User: How does this antibody Fv sit on its target, acyl carrier protein?

Target: MSFEQRVKKVVAEQLDVSGDVDNNASFIDDLGADSLDTVELVMSLEEEFDCEIPDDQAENITTVQQAIDYVNNNL

Starting design: VH: QVQLQESGPGLVKPSQTLSLTCSFSGFPFPIGGIGAGWIRQPSGKGLEWLAYISSRGKTDYNPSLKSRLTISKDTSKNQVSLKITSVTAADTAVYFCARILVLLVAYWGQGTLVTVSS VL: DIQMTQSTSSLSASVGDRVTITCRASQRIDGELAWYQQKPGKAVKLLIYYASDLKSGVPSRFSGSGSGTDYTLTISSLQQEDFATYFCQQHYRRPLTFGQGTKLEIK

Predicted starting complex, target first:
Amino acid sequence: MSFEQRVKKVVAEQLDVSGDVDNNASFIDDLGADSLDTVELVMSLEEEFDCEIPDDQAENITTVQQAIDYVNNNL
Amino acid sequence: QVQLQESGPGLVKPSQTLSLTCSFSGFPFPIGGIGAGWIRQPSGKGLEWLAYISSRGKTDYNPSLKSRLTISKDTSKNQVSLKITSVTAADTAVYFCARILVLLVAYWGQGTLVTVSS
Amino acid sequence: DIQMTQSTSSLSASVGDRVTITCRASQRIDGELAWYQQKPGKAVKLLIYYASDLKSGVPSRFSGSGSGTDYTLTISSLQQEDFATYFCQQHYRRPLTFGQGTKLEIK
Repeated sequence: MSFEQRVKKVVAEQLDVSGDVDNNASFIDDLGADSLDTVELVMSLEEEFDCEIPDDQAENITTVQQAIDYVNNNL
Repeated sequence: QVQLQESGPGLVKPSQTLSLTCSFSGFPFPIGGIGAGWIRQPSGKGLEWLAYISSRGKTDYNPSLKSRLTISKDTSKNQVSLKITSVTAADTAVYFCARILVLLVAYWGQGTLVTVSS
Repeated sequence: DIQMTQSTSSLSASVGDRVTITCRASQRIDGELAWYQQKPGKAVKLLIYYASDLKSGVPSRFSGSGSGTDYTLTISSLQQEDFATYFCQQHYRRPLTFGQGTKLEIK
């Protein structure tokens, strides 16, 4: 399974999104997350990929595509 | 040091309701953001998934047991609970609570034995 | 439902041996296969997920492989702490289903 597919599965599970997750979707604006949800989502991504995302990079991950890009560029 | 600790009655009589609680600790945030579930293992037998509750409280159950199962979450106590109604000897097992992320069981509790006996 | 079958229920081996444990799914699961280690009195431990991805903190002597319906867990040089029961689990769809386990015993 690709990193993109894994990221999308984590996002969909964590935010209870049904259907396909749009790569350009904003967690807050499009997927119904609040600020706590986004912190928890980043931590779920760290658990899925068995990695650490530095806080200053985590605050820049606000869309599905940004999460995909982070994983592709750093793993 | 993520820890999951089950608490249960040890012994339950047939036809009663089995109630289990799992306490979560060592996570950097409250369990409101954590998908969790329950898995059981009868003595010397395989593992059977029972129930799942999502970060936002959406539930899913093993279809073979669904009518008897209720999973719930108390985020203020960092606890996940399971109830199984109308128990029989077939419900005798070690019960594990679990951190479940995208169908993967990332962390397990140590398990608690429940015996259903007259 | 996807049945998971571990054809060997018990396996005897010595420290230093190479051990292979197999798991078969009743249908294709696209490599979404996890391996767990269970020891009496201890919490079950995730070893491998996505068929071959080693969980952080798990010794490198553990490896996983396979695709489609057929998967293997390999321990390249068995250590004393590796005597345990090993379960496979598909993480492809609900209901979550597990193999019945393979108990690895000291010879």

Reply: All structures and binding outcomes here are computed predictions, not measurements. Numbering is sequential along each chain.

Heavy CDR-H1 rests against target M43, CDR-H2 covers target E13 to D16, and CDR-H3 touches the helices bearing target V10 and E47. The light chain reaches target M1, R6, K9, E13, E48 and D50. Each variant is compared with the parent sequence, the best design so far.

User: What does heavy G32D/S55R do?

Reply: Heavy G32 grazes target E40, and heavy S55 hydrogen-bonds to the target Q14 backbone. Predicted binding is much weaker with the pair, and no reliable pose emerges. Aspartate may repel target E40, but either substitution could be responsible.

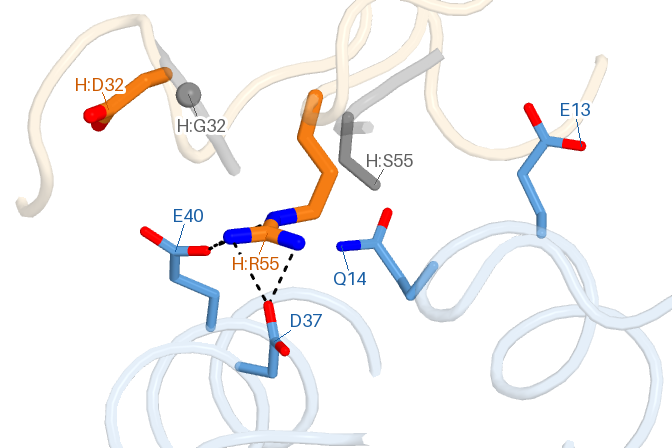
Heavy G32D/S55R near target Q14 and E40, with old side chains gray, new ones orange and target residues blue. In every panel, a dashed line is a polar contact in that particular model; some don't hold up in repeat predictions, and the text doesn't count them.

User: And light S56K?

Reply: Light S56 hydrogen-bonds through its backbone to target D50. The modelled interaction gets far weaker, leaving the placement uncertain. Lysine complements the aspartate's charge, but perhaps fits poorly this close.

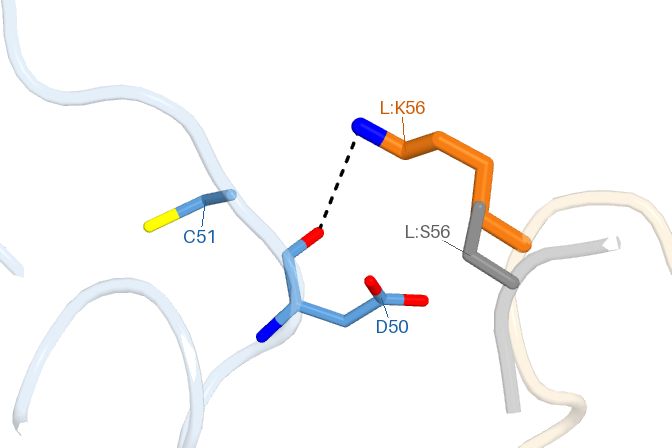
Light S56K beside target D50 and C51.

User: What about light S56A?

Reply: This trims the same serine beside target D50. Predicted binding is weaker, with no dependable pose. Alanine retains the backbone groups, so the serine hydroxyl probably matters too.

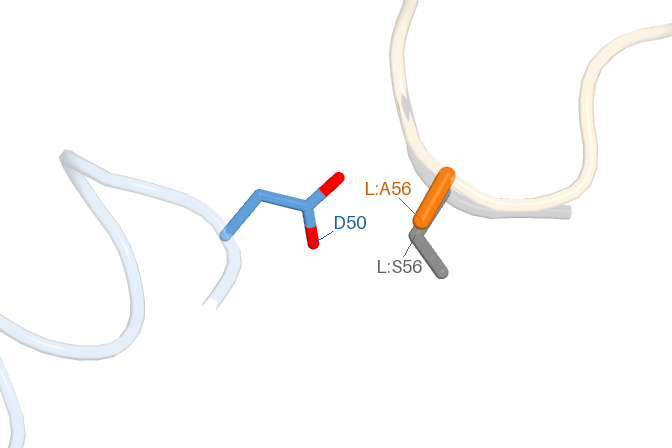
Light S56A beside target D50.

User: How does heavy P28W/S55L fare?

Reply: Heavy P28 lies against target M43, while heavy S55 bonds to target Q14. By the model, this variant is much less likely to bind. Its pose is unresolved, though either larger side chain might crowd the interface.

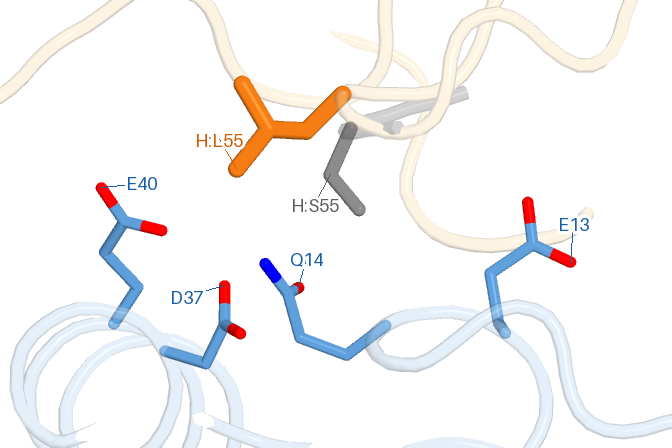
Heavy S55L, overlaid on the parent pose, near target E13 and Q14.

User: And heavy S55P/L101K?

Reply: Besides the serine at target Q14, this replaces a leucine resting on target S44, E47 and E48. The modelled interaction gets weaker. No trustworthy structure results, and this pair alone cannot separate the two effects.

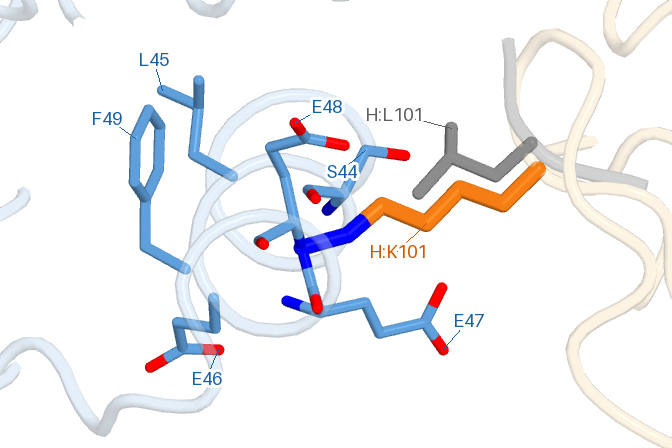
Heavy L101K near target S44, E47 and E48.

User: What happens with light Y50K?

Reply: Light Y50 contacts target M1, R6 and E48, hydrogen-bonding to the last. Predicted binding becomes far weaker, without a settled pose. Lysine probably cannot replace the ring's broad packing and may repel target R6.

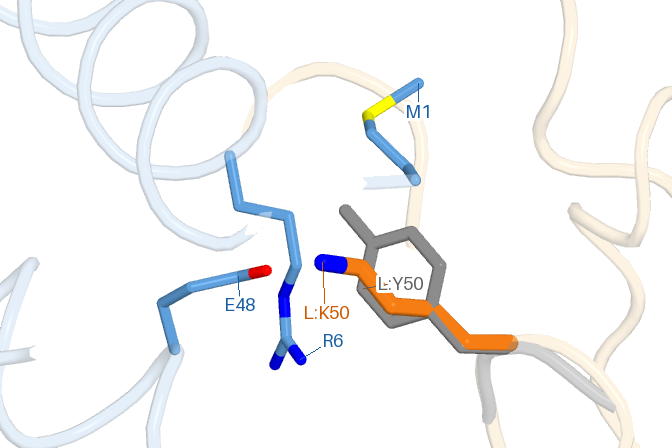
Light Y50K, overlaid on the parent pose, with target M1, R6 and E48.

User: And heavy P28E?

Reply: Heavy P28 touches target M43. With glutamate, the model finds binding less likely and the placement unclear. A rigid, nonpolar ring plausibly suits the methionine better than a charge does.

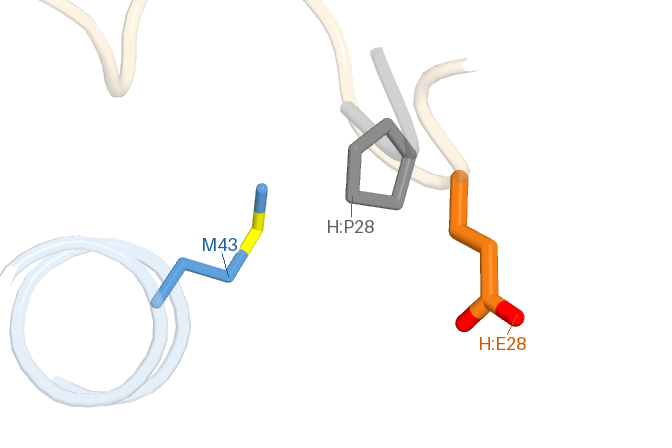
Heavy P28E beside target M43.

User: What about heavy G33N?

Reply: The heavy G33 backbone hydrogen-bonds to target Q14. The modelled interaction weakens sharply. New contacts cannot be assigned, but the loop may need glycine's small size or flexibility.

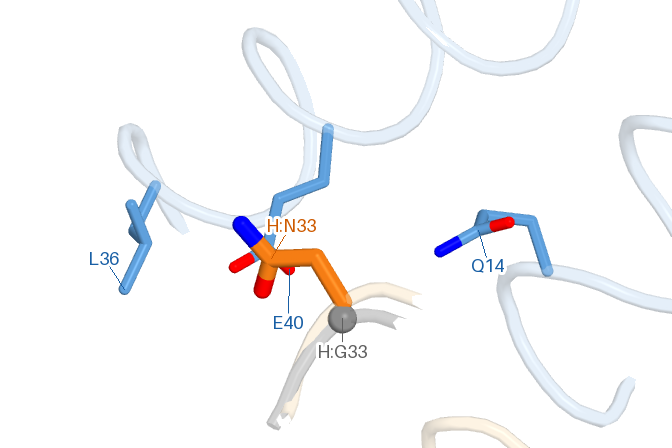
Heavy G33N, overlaid on the parent pose, near target Q14, L36 and E40.

User: And heavy S55P alone?

Reply: This removes the hydroxyl at the target Q14 backbone. Predicted binding is stronger, and the variant becomes the parent sequence. Proline rests against target Q14, while heavy R99 loses its hydrogen bond to target S44. Proline may steady CDR-H2, and the result implicates heavy L101K in the earlier pair's decline.

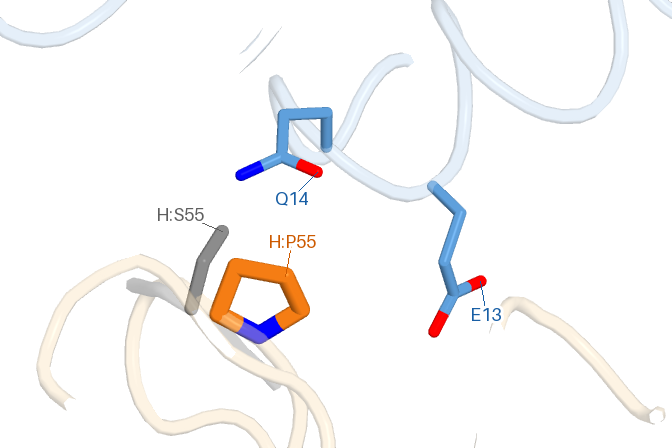
Heavy S55P beside target E13 and Q14.

User: What does heavy F29K/V102K do?

Reply: Heavy F29 now touches target E40 and M43, and heavy V102 sits against target K9, V10 and E13. The model rates binding far less likely and offers no firm pose. Both substitutions sacrifice nonpolar side chains, and heavy K102 might repel target K9.

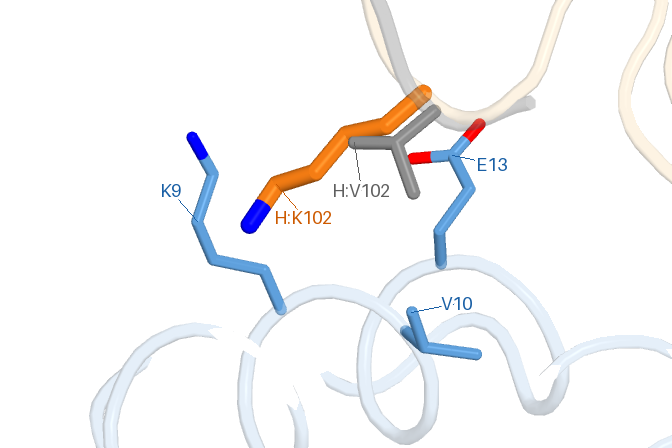
Heavy V102K, overlaid on the parent pose, with target K9, V10 and E13.

User: And heavy P30E/P55S?

Reply: Heavy P30 has no lasting target contact, while heavy P55 meets target Q14. Predicted binding is much weaker, and the arrangement is uncertain. Removing both prolines may loosen the loops, though their shares are unknown.

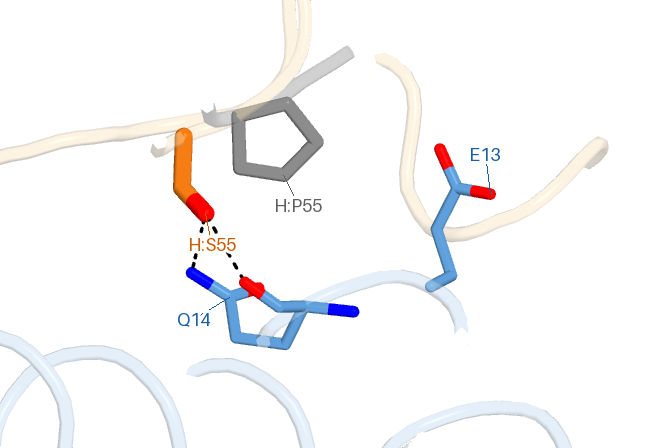
Heavy P55S beside target E13 and Q14.

User: How about heavy F29R?

Reply: The phenylalanine lies on target E40 and M43. The modelled interaction gets much stronger, making this the parent sequence. Arginine runs along target V39, V42 and M43, forms salt bridges with target E46 and D55, and hydrogen-bonds to the target I53 backbone. Its length probably lets it cross a nonpolar patch and reach the acids beyond. Heavy I31 and G32 also gain contacts with target E40, while heavy G33 loses its bond to target Q14.

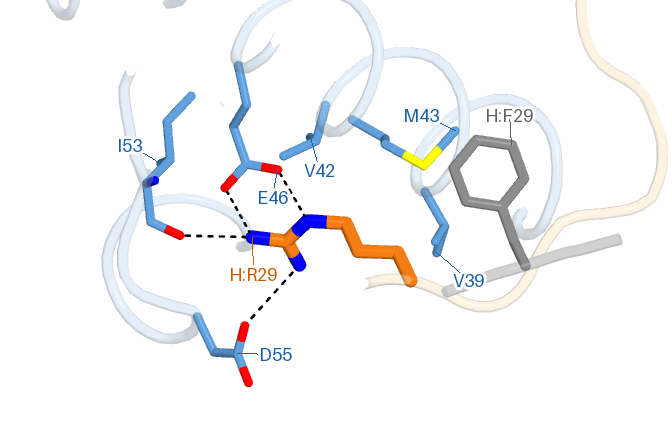
Heavy F29R, with the previous binder overlaid on the new pose, near target M43, E46 and D55.

User: And light H91Y?

Reply: Light H91 makes no consistent target contact. Predicted binding is far weaker. Tyrosine makes none either, but heavy R29 loses target V42 and E46, and heavy F27 loses target M43, although heavy G33 regains target Q14. The effect seems indirect, and local contacts do not explain it.

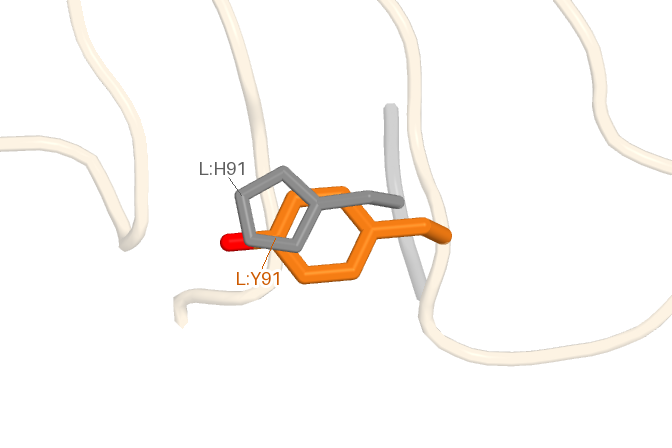
Light H91Y, with no target residue near enough to draw.

User: What about heavy R56S?

Reply: Heavy R56 bonds to the backbones of target L15 and G32, lies against target L15 and D16, and pairs with target D37. This variant is much less likely to bind, by the model, and cannot be placed reliably. Short, uncharged serine presumably cannot span that network.

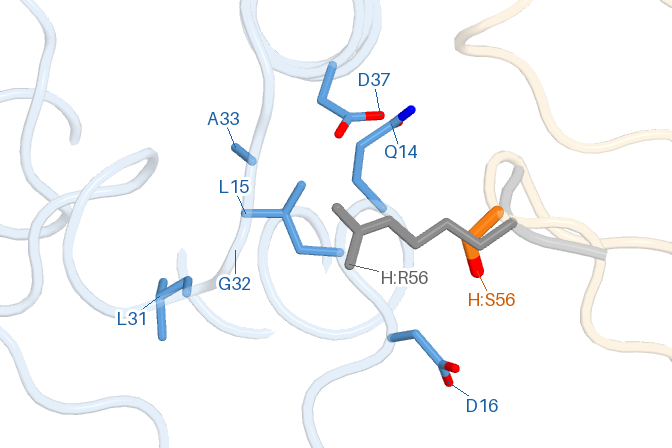
Heavy R56S, overlaid on the parent pose, near target L15, D16, G32 and D37.

User: And heavy R29K/Y52K?

Reply: Heavy R29 reaches across target M43 to E46 and D55, while heavy Y52 packs against and hydrogen-bonds to target E13. The modelled interaction gets weaker. Heavy K29 keeps only the target D55 salt bridge, heavy K52 pairs with target E13, and heavy P28 and I31 lose some packing. Charge pairing apparently cannot replace the broader contacts, though neither substitution is isolated.

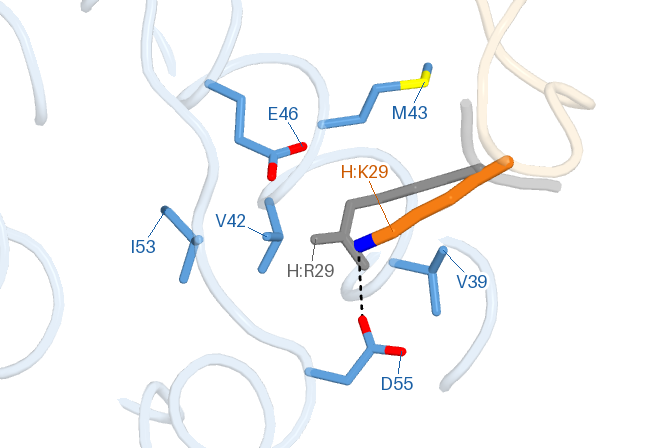
Heavy R29K near target M43, E46 and D55.

User: How does light Y49N/Y92D fare?

Reply: Light Y49, in the framework, touches target E48 and bonds to its backbone; light Y92 has no regular target partner. Predicted binding is stronger, so both substitutions enter the parent sequence. Light N49 has no steady contact, light D92 brushes target K9, and heavy V102 gains a backbone bond to target E13. Light Y50, K55 and R94 lose links to target K9, D50 and E13, respectively. An acid near target K9 may help, but the contacts explain the gain poorly.

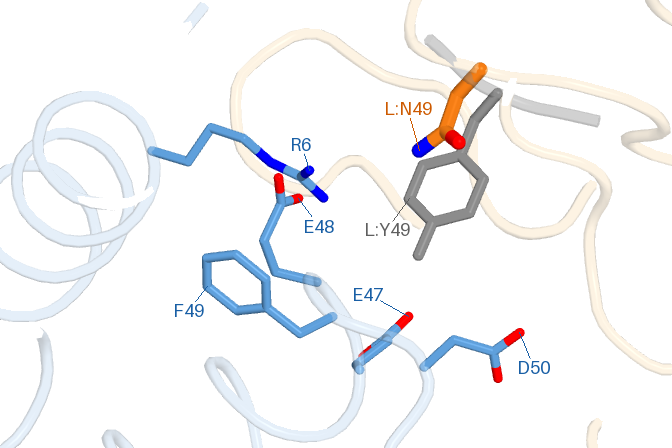
Light Y49N near target E48 and D50.

User: And heavy L101Y?

Reply: The leucine rests on target E47 and E48. The modelled interaction becomes much weaker. Tyrosine nevertheless bonds to the target S44 and E48 backbones, and the light chain gains links to target K9 and E13. Meanwhile, heavy R56 loses packing on target D16, and heavy V102 its bond to target E13. The larger ring may displace more valuable contacts.

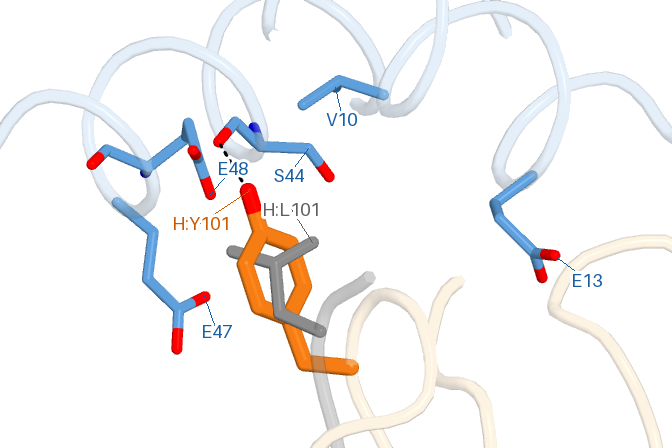
Heavy L101Y near target S44, E47 and E48.

User: What about heavy L104T with light N49Y?

Reply: Neither existing residue steadily touches the target. Predicted binding is essentially unchanged, so the parent sequence stays. Light Y49 regains the target E48 backbone bond, while light S56 loses a bond to target D50. This hints that light Y92D drove the earlier gain, although heavy L104T clouds the comparison.

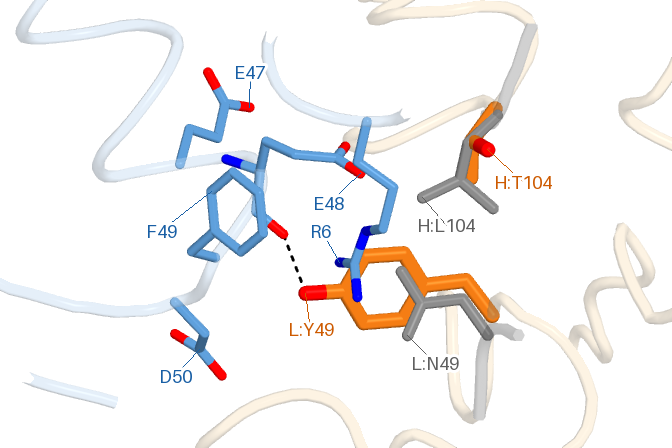
Light N49Y and heavy L104T, with target E47, E48 and D50.

User: Which design comes out best, and what does this target want?

Reply: Heavy F29R/S55P with light Y49N/Y92D leads, with a confidently modelled interface and much stronger predicted binding than the start.

Final design: VH: QVQLQESGPGLVKPSQTLSLTCSFSGFPRPIGGIGAGWIRQPSGKGLEWLAYISPRGKTDYNPSLKSRLTISKDTSKNQVSLKITSVTAADTAVYFCARILVLLVAYWGQGTLVTVSS VL: DIQMTQSTSSLSASVGDRVTITCRASQRIDGELAWYQQKPGKAVKLLINYASDLKSGVPSRFSGSGSGTDYTLTISSLQQEDFATYFCQQHDRRPLTFGQGTKLEIK

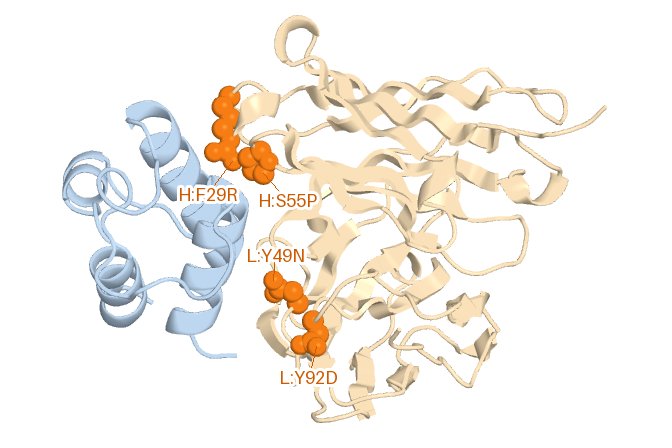
The final complex, with the target pale blue, the binder pale orange and substituted side chains as orange spheres.

The predictions favor arginines at heavy 29 and 56, where long side chains can combine packing with polar contacts. In the final model, however, heavy R29 retains only its contact with target M43, so its salt bridges are less certain. They also favor proline at heavy 28 and 55, glycine at heavy 33, leucine at heavy 101, tyrosine at light 50 and serine at light 56. Heavy Y52 and V102 hold target E13, though they, like light D92, are tested only in pairs.

The predictions argue against extra bulk at heavy 33, heavy 101 and light 91, and against adding lysine merely because the target is acidic. Charge appears to help only where the side chain also fits.